The target is a hydrogenase maturation factor from Sulfolobaceae.

Target sequence: MCLSFPARVVQVEDPIAFVDYGNNVIEPVLLNGFEDIKEGDYVVVSYGMIMEKISEEEFREMLKYEEELARVVQDV

Starting antibody Fv, with VH and VL each numbered sequentially: VH: QVQLQQWGAGLLKPSETLSLTCAVYGGSFFLLTISWIRQPPGKGLEWIGEIELDGSTNYNPSLKSRVTMSVDTSKNQFSLKVSSVTAADTAVYFCARGYSNLYAMQVWGKGTTVTVSS VL: QSVLTQPPSASGTPGQRVSISCSGSSSNIGSNSVWWYQQLPGTAPKLLIFVNDYRPSGVPDRFSGSKSGTSASLAISGLRSEDEADYYCAARDSSLDATVFGTGTKVTVL

Co-folded model of the target and the binder:
Amino acid sequence: MCLSFPARVVQVEDPIAFVDYGNNVIEPVLLNGFEDIKEGDYVVVSYGMIMEKISEEEFREMLKYEEELARVVQDV
Amino acid sequence: QVQLQQWGAGLLKPSETLSLTCAVYGGSFFLLTISWIRQPPGKGLEWIGEIELDGSTNYNPSLKSRVTMSVDTSKNQFSLKVSSVTAADTAVYFCARGYSNLYAMQVWGKGTTVTVSS
Amino acid sequence: QSVLTQPPSASGTPGQRVSISCSGSSSNIGSNSVWWYQQLPGTAPKLLIFVNDYRPSGVPDRFSGSKSGTSASLAISGLRSEDEADYYCAARDSSLDATVFGTGTKVTVL
Repeated sequence: MCLSFPARVVQVEDPIAFVDYGNNVIEPVLLNGFEDIKEGDYVVVSYGMIMEKISEEEFREMLKYEEELARVVQDV
Repeated sequence: QVQLQQWGAGLLKPSETLSLTCAVYGGSFFLLTISWIRQPPGKGLEWIGEIELDGSTNYNPSLKSRVTMSVDTSKNQFSLKVSSVTAADTAVYFCARGYSNLYAMQVWGKGTTVTVSS
Repeated sequence: QSVLTQPPSASGTPGQRVSISCSGSSSNIGSNSVWWYQQLPGTAPKLLIFVNDYRPSGVPDRFSGSKSGTSASLAISGLRSEDEADYYCAARDSSLDATVFGTGTKVTVL
């Protein structure tokens, strides 16, 4: 099972991007061969690597889904 | 959720060695750097130095001769030692986490008050 | 002995805009990104602005940063009583291979 995390790209310093997951820190991830990632892009991260670019709408939808999962886990 | 917890001796006599520990929870450890910063009462922030998980250190040149930082990777605990303390070393000591390449200290511990008696 | 120079204080009434300058050199602000920290009384500093002008999630948009040459600025628009704190700029100094902090600015809400 592969966990994927939506993030916003804050800064790019090849081969690394610094991304904001919304978790109080801006963390480094590998660009993973993407050459078109720029500041402000929305991405999906797995295994510390960028897996794809996504739209802002997809990003917000994925964040809502993660918040729902976190709430369910805490209520158990 | 990224958290730092810090502890250590708070009251010292002159010439003793200050020893503080910082434990790191959560977040990515890729390029992780722990910095130590101090703040004397009523004064500004002074960077003491930084350490990476591989034990690489970089110290404030003005303090370098008295400062040692280390890491216990099995516990994710980072230590600061300052030798030969005087009253000038009285301060609140913070650990903070960041990442190499940007050097920003993003999440800070609550601080440990260290008082060196006169 | 490098420090970044800030005014020791700044003040405003609620709703006003307050700006805090941060003056450095070519080896720090001129070559490297600037961060800003807010320190509320009795607490640890909190990252407010990352990489000159980026606000981390959870930082109100009334806080903004900018950088030009060897100087940086933090602006607080719509000043609120909870903004009363000490503010520090910081940057890497490439010649010292060390992080340097600003002298700090106490913001007072009148």

All structures here are computed models of the target with its binder, and the binding outcomes are predictions drawn from them, not measurements.

Suppose VH Y99R is introduced into the starting design. What happens to its binding?

Prediction: It probably weakens greatly. In CDR-H3, VH Y99 rests against target strand residues E27 and P28. Arginine could in principle pair with the glutamate, yet the variant cannot be placed reliably on the target, suggesting that the ring offers more here than a positive charge.

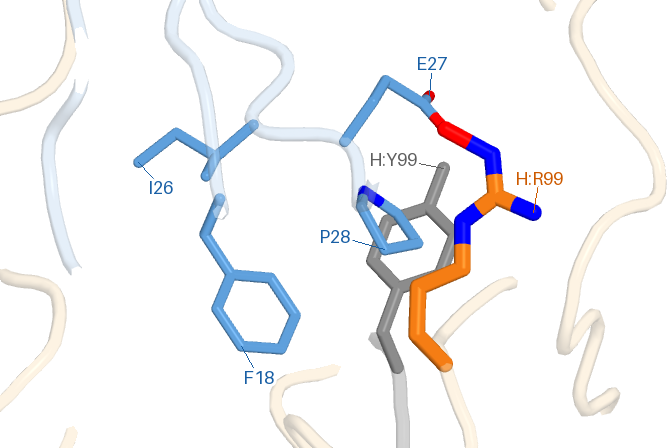
VH Y99R near target F18, I26, E27 and P28, with the old side chain gray, the new one orange and target residues blue. Each close-up shows one of several predicted models, with close polar atoms joined by dashes; the text goes by what most predictions agree on, which may be fewer bonds.

How does VH S28H+L31M+Y99M alter the way the binder recognises the target?

Prediction: Recognition worsens sharply. Beforehand, VH S28 in CDR-H1 grazes target E27, while VH L31 and Y99 both lean on target P28. The variant has no dependable modelled arrangement, and no single substitution can be blamed.

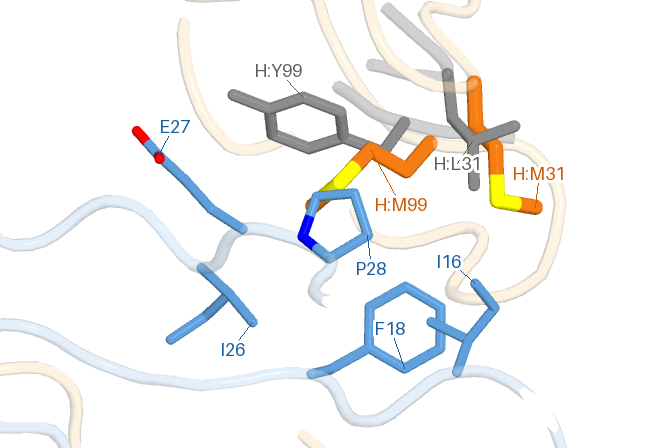
VH L31M+Y99M beside target I16, F18, E27 and P28.

Is the VH S28F variant a stronger binder?

Prediction: No, it is far weaker. The small serine only brushes target E27, and with phenylalanine the binder's placement becomes uncertain. A bulky nonpolar ring may fit poorly beside this acidic residue.

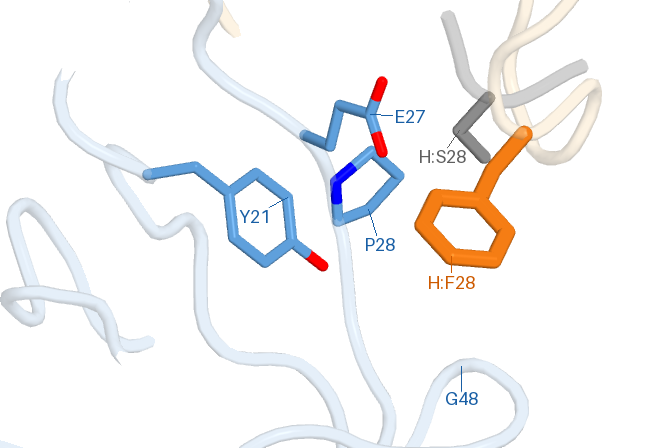
VH S28F with target Y21, E27, P28 and G48.

In what direction, if any, does VL F50V move binding to the target?

Prediction: Upward. Framework residue VL F50 lies against target V10 and I26, which valine hardly reaches. Elsewhere, VH Y99 gains a hydrogen bond to target E27 and VH N101 settles against target F18, so the smaller side chain may let CDR-H3 seat better. This variant becomes the current lead.

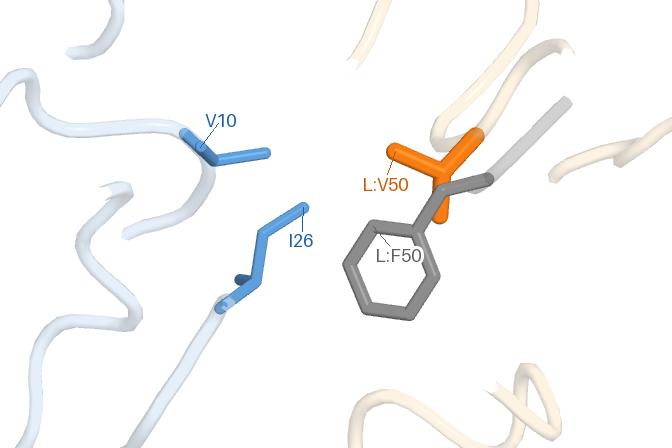
VL F50V next to target V10 and I26.

Suppose the current lead receives VH S28K+Y99W + VL S33D. What happens to its binding?

Prediction: It probably weakens. In the lead, the VH S28 backbone and VH Y99 both hydrogen-bond to target E27, and VL S33 in CDR-L1 skims target Q11. The variant's complex is too uncertain to show what replaces these contacts or which substitution does the harm.

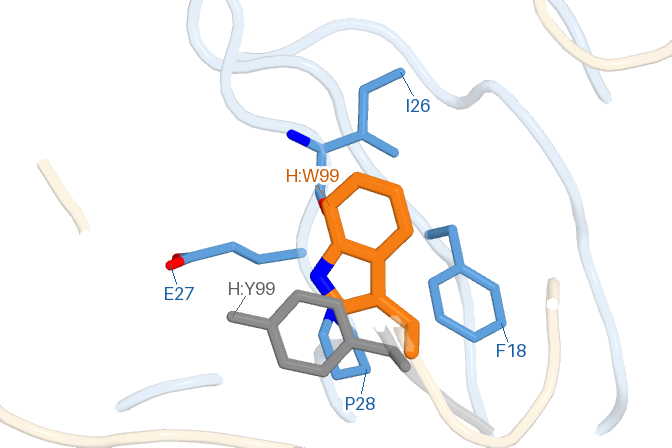
VH Y99W, overlaid on the earlier design's pose, near target F18, I26, E27 and P28.

How does VL S33K alter recognition of the target?

Prediction: Recognition improves. Where serine makes only glancing contact with target Q11, the long, positively charged lysine forms a salt bridge with target loop residue E39, a likely source of the gain. VL V51 also comes to rest on target V10. VL S33K joins VL F50V in the current lead.

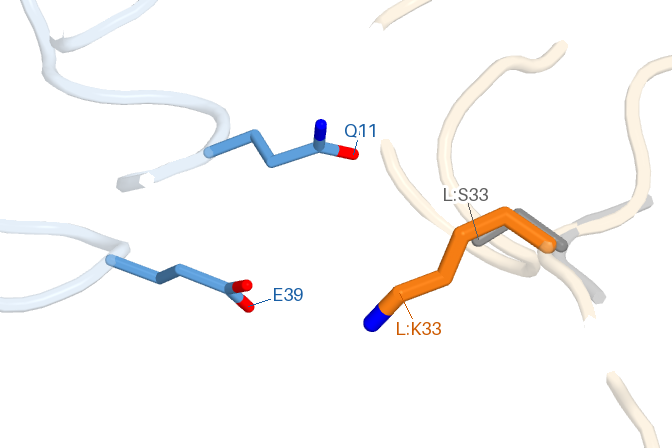
VL S33K with target Q11 and E39.

Is the VH Y99K + VL V51W variant a stronger binder?

Prediction: No, it is weaker. VH K99 forms a salt bridge with target E27, as VH R97 now does, but lacks the tyrosine's contact with target F18. In CDR-L2, VL W51 spreads beyond target V10 to Q11, F18 and I26. However, VH S28 and N101 lose their backbone hydrogen bonds to target E27 and Q11, and VH N101 leaves target F18. These losses may outweigh the gains.

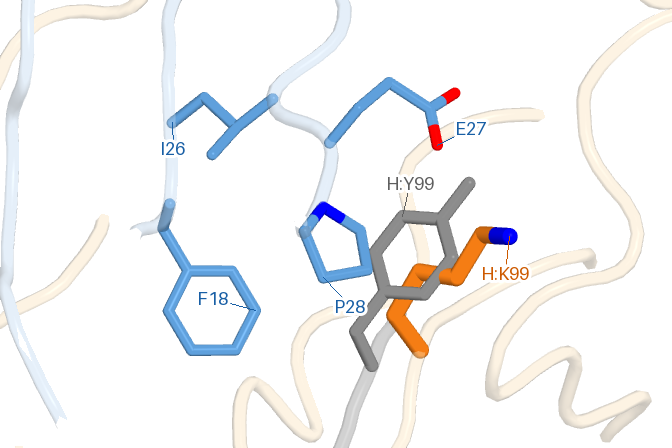
VH Y99K beside target F18, I26, E27 and P28.

Which way, if at all, does VL Y54M move binding?

Prediction: Steeply downward. This CDR-L2 tyrosine covers target V10, D20 and I26 and hydrogen-bonds to D20. Methionine keeps target V10 and reaches R8, but gives up D20 and I26, while VH N101 loses target F18. A ring with a hydroxyl seems well suited to this partly nonpolar, partly acidic patch.

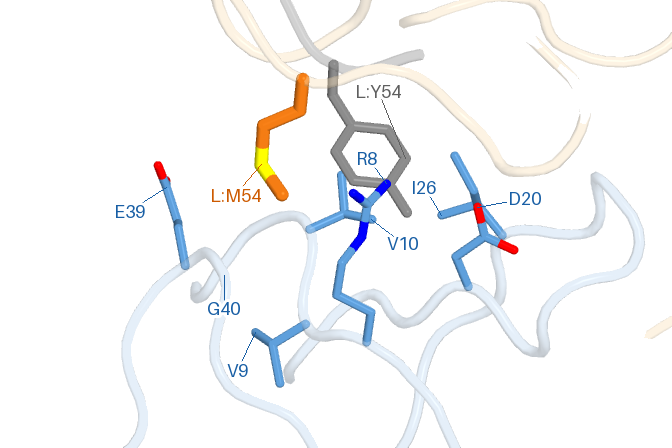
VL Y54M among target R8, V10, D20 and I26.

Suppose VH Y99V+L102H+Q106F is introduced. What becomes of binding?

Prediction: It likely falls a long way. In the lead, these CDR-H3 residues together cover target Q11, F18 and I26 through P28, with VH Q106 hydrogen-bonding to the target I26 backbone. A phenylalanine side chain cannot make that bond, but the variant has no trustworthy placement and the substitutions' effects cannot be separated.

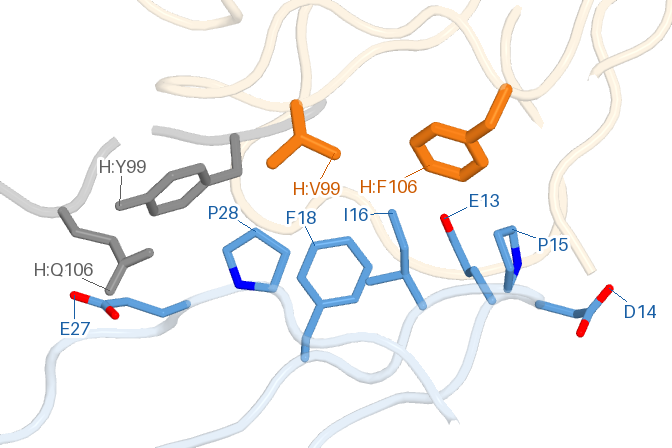
VH Y99V+Q106F with target residues including I16, F18, E27 and P28.

How does VH Y99H+S100M change the way the binder recognises the target?

Prediction: Recognition improves. Histidine keeps a ring against target F18, E27 and P28, and hydrogen-bonds to the target I26 backbone instead of E27. VH M100, like the serine, scarcely meets target F18. The new bond may help, though neither substitution is tested alone. Both pass into the current lead.

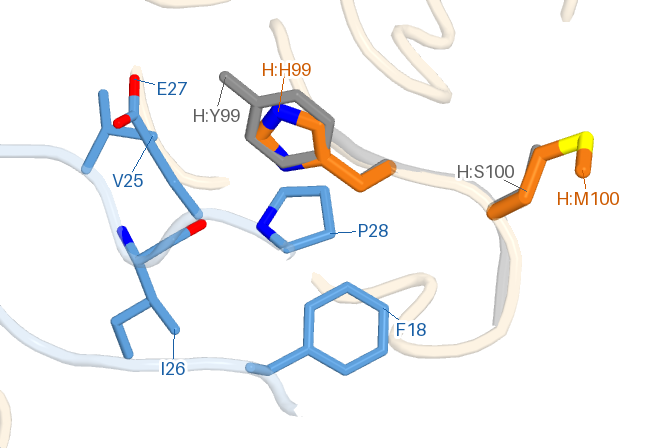
VH Y99H+S100M near target F18, I26, E27 and P28.

Is the VH L102I variant a stronger binder?

Prediction: No, it is weaker. Leucine spans target Q11, F18 and I26, whereas isoleucine keeps only F18, and the backbone hydrogen bond from VH N101 to target Q11 disappears. Since the side chains are the same size, where they branch probably matters.

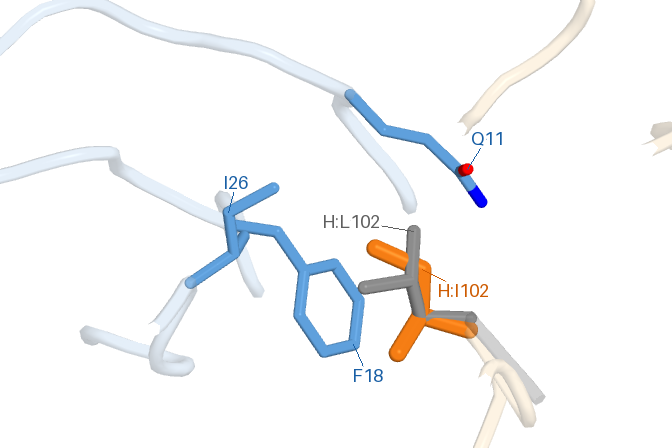
VL-adjacent CDR-H3 substitution VH L102I with target Q11, F18 and I26.

In what direction, if any, does VH R97L+H99Y + VL P56R move binding?

Prediction: Upward. VL P56 only brushes target D20 and I26, while arginine lies against target N24 and hydrogen-bonds to its backbone. VH Q1 also gains a hydrogen bond to target N24. In exchange, VH R97L removes a salt bridge to target E27, VH H99Y gives up target F18 and the I26 backbone bond, and VL S57 stops bonding to target D20. Engaging the target's N24 loop may more than repay these losses, though the credit cannot be divided. This variant becomes the current lead.

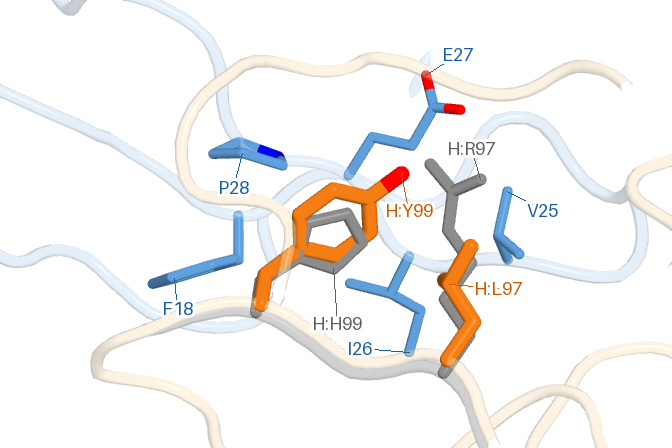
VH R97L+H99Y beside target F18, V25, I26, E27 and P28.

Suppose VH L31F+Y99D goes into the current lead. What happens to its binding?

Prediction: It probably weakens severely. In the lead, VH L31 contacts target I16 and P28, and VH Y99 contacts target E27 and P28. No convincing complex emerges for the variant. Aspartate removes the ring and may repel target E27, though VH L31F could contribute too.

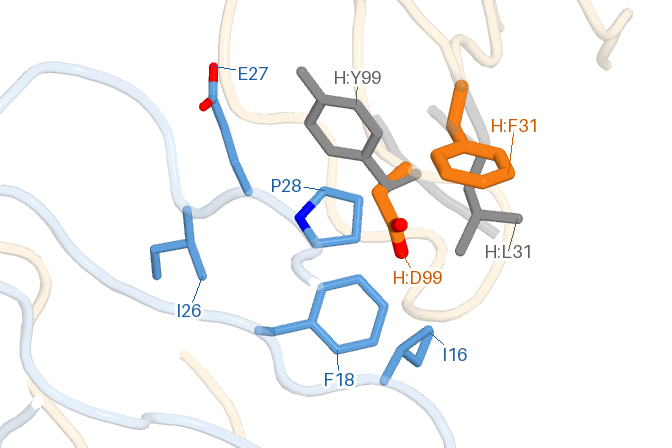
VH L31F+Y99D, overlaid on the earlier design's pose, near target I16, F18, E27 and P28.

How does VL V51M affect recognition of the target?

Prediction: Recognition becomes much worse. Valine sits against target V10, and with methionine the binding arrangement is unresolved. Size alone is a doubtful explanation, since the earlier variant with tryptophan here still forms a defined complex. The contacts leave the cause open.

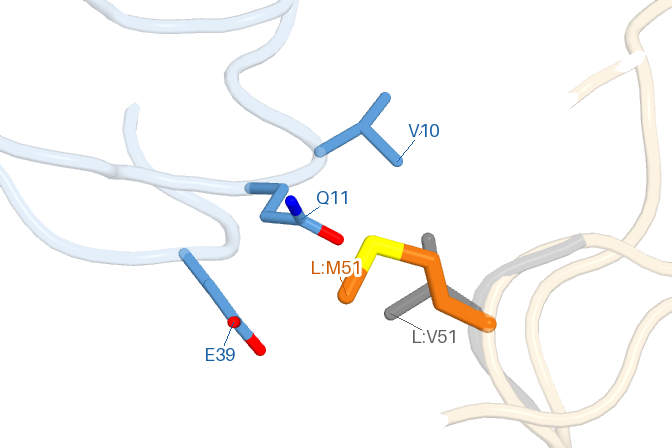
VL V51M, overlaid on the earlier design's pose, with target V10, Q11 and E39.

Does VH L31F alone make a stronger binder?

Prediction: No, a weaker one. Leucine touches target I16 and P28, while phenylalanine keeps only I16, perhaps because its flat ring fits less well between them. VH Y99 regains target F18, apparently without compensating. The drop is smaller than for VH L31F+Y99D, implying that the aspartate adds harm of its own.

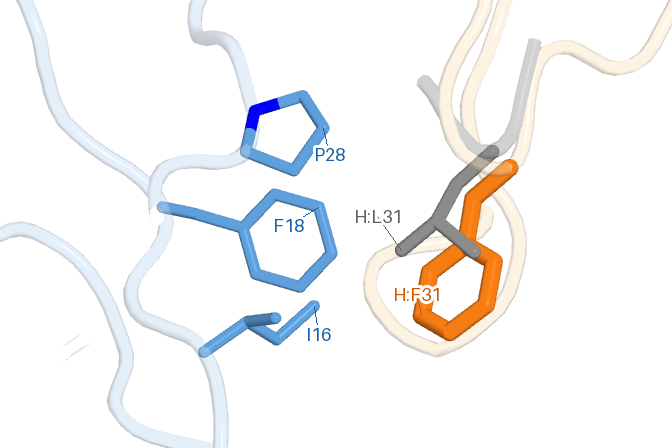
VH L31F next to target I16, F18 and P28.

The best design of the series carries VH R97L+S100M + VL S33K+F50V+P56R, with tyrosine back at VH 99. It is predicted to bind far better than the starting design, and its interface is modelled with moderate confidence.

Final sequence: VH: QVQLQQWGAGLLKPSETLSLTCAVYGGSFFLLTISWIRQPPGKGLEWIGEIELDGSTNYNPSLKSRVTMSVDTSKNQFSLKVSSVTAADTAVYFCALGYMNLYAMQVWGKGTTVTVSS VL: QSVLTQPPSASGTPGQRVSISCSGSSSNIGSNKVWWYQQLPGTAPKLLIVVNDYRRSGVPDRFSGSKSGTSASLAISGLRSEDEADYYCAARDSSLDATVFGTGTKVTVL

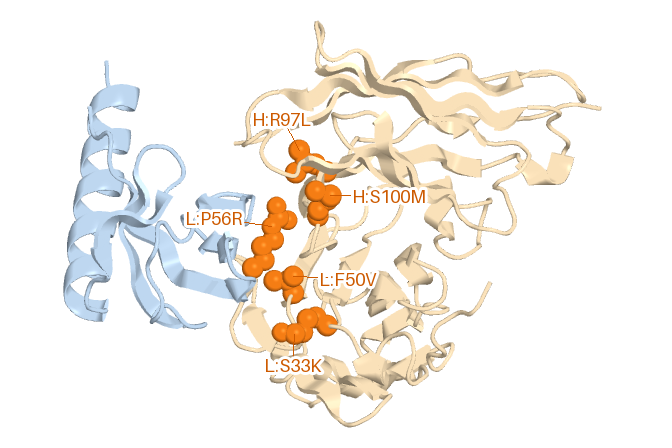
The whole final complex, with the target pale blue, the binder pale orange and side chains that differ from the start as orange spheres.

For this target, the predictions favor well-fitted, largely nonpolar contacts along its strands: VH F30 and L31 on target I16 and P28, leucine at VH 102 across target Q11, F18 and I26, and valine at VL 51 on target V10. They prefer a tyrosine or histidine ring at VH 99, against target E27 and P28, and valine over phenylalanine at VL 50.

Around these, they favor polar partners: VL Y54 for target D20, VL K33 for target E39, VH Q106 for the target I26 backbone, a small serine at VH 28 beside target E27 and, on evidence from a combined variant, VL R56 for the target N24 backbone. They argue against phenylalanine at VH 28 or 31, isoleucine at VH 102, methionine at VL 51 or 54, and trading the ring at VH 99 for a side chain of either charge.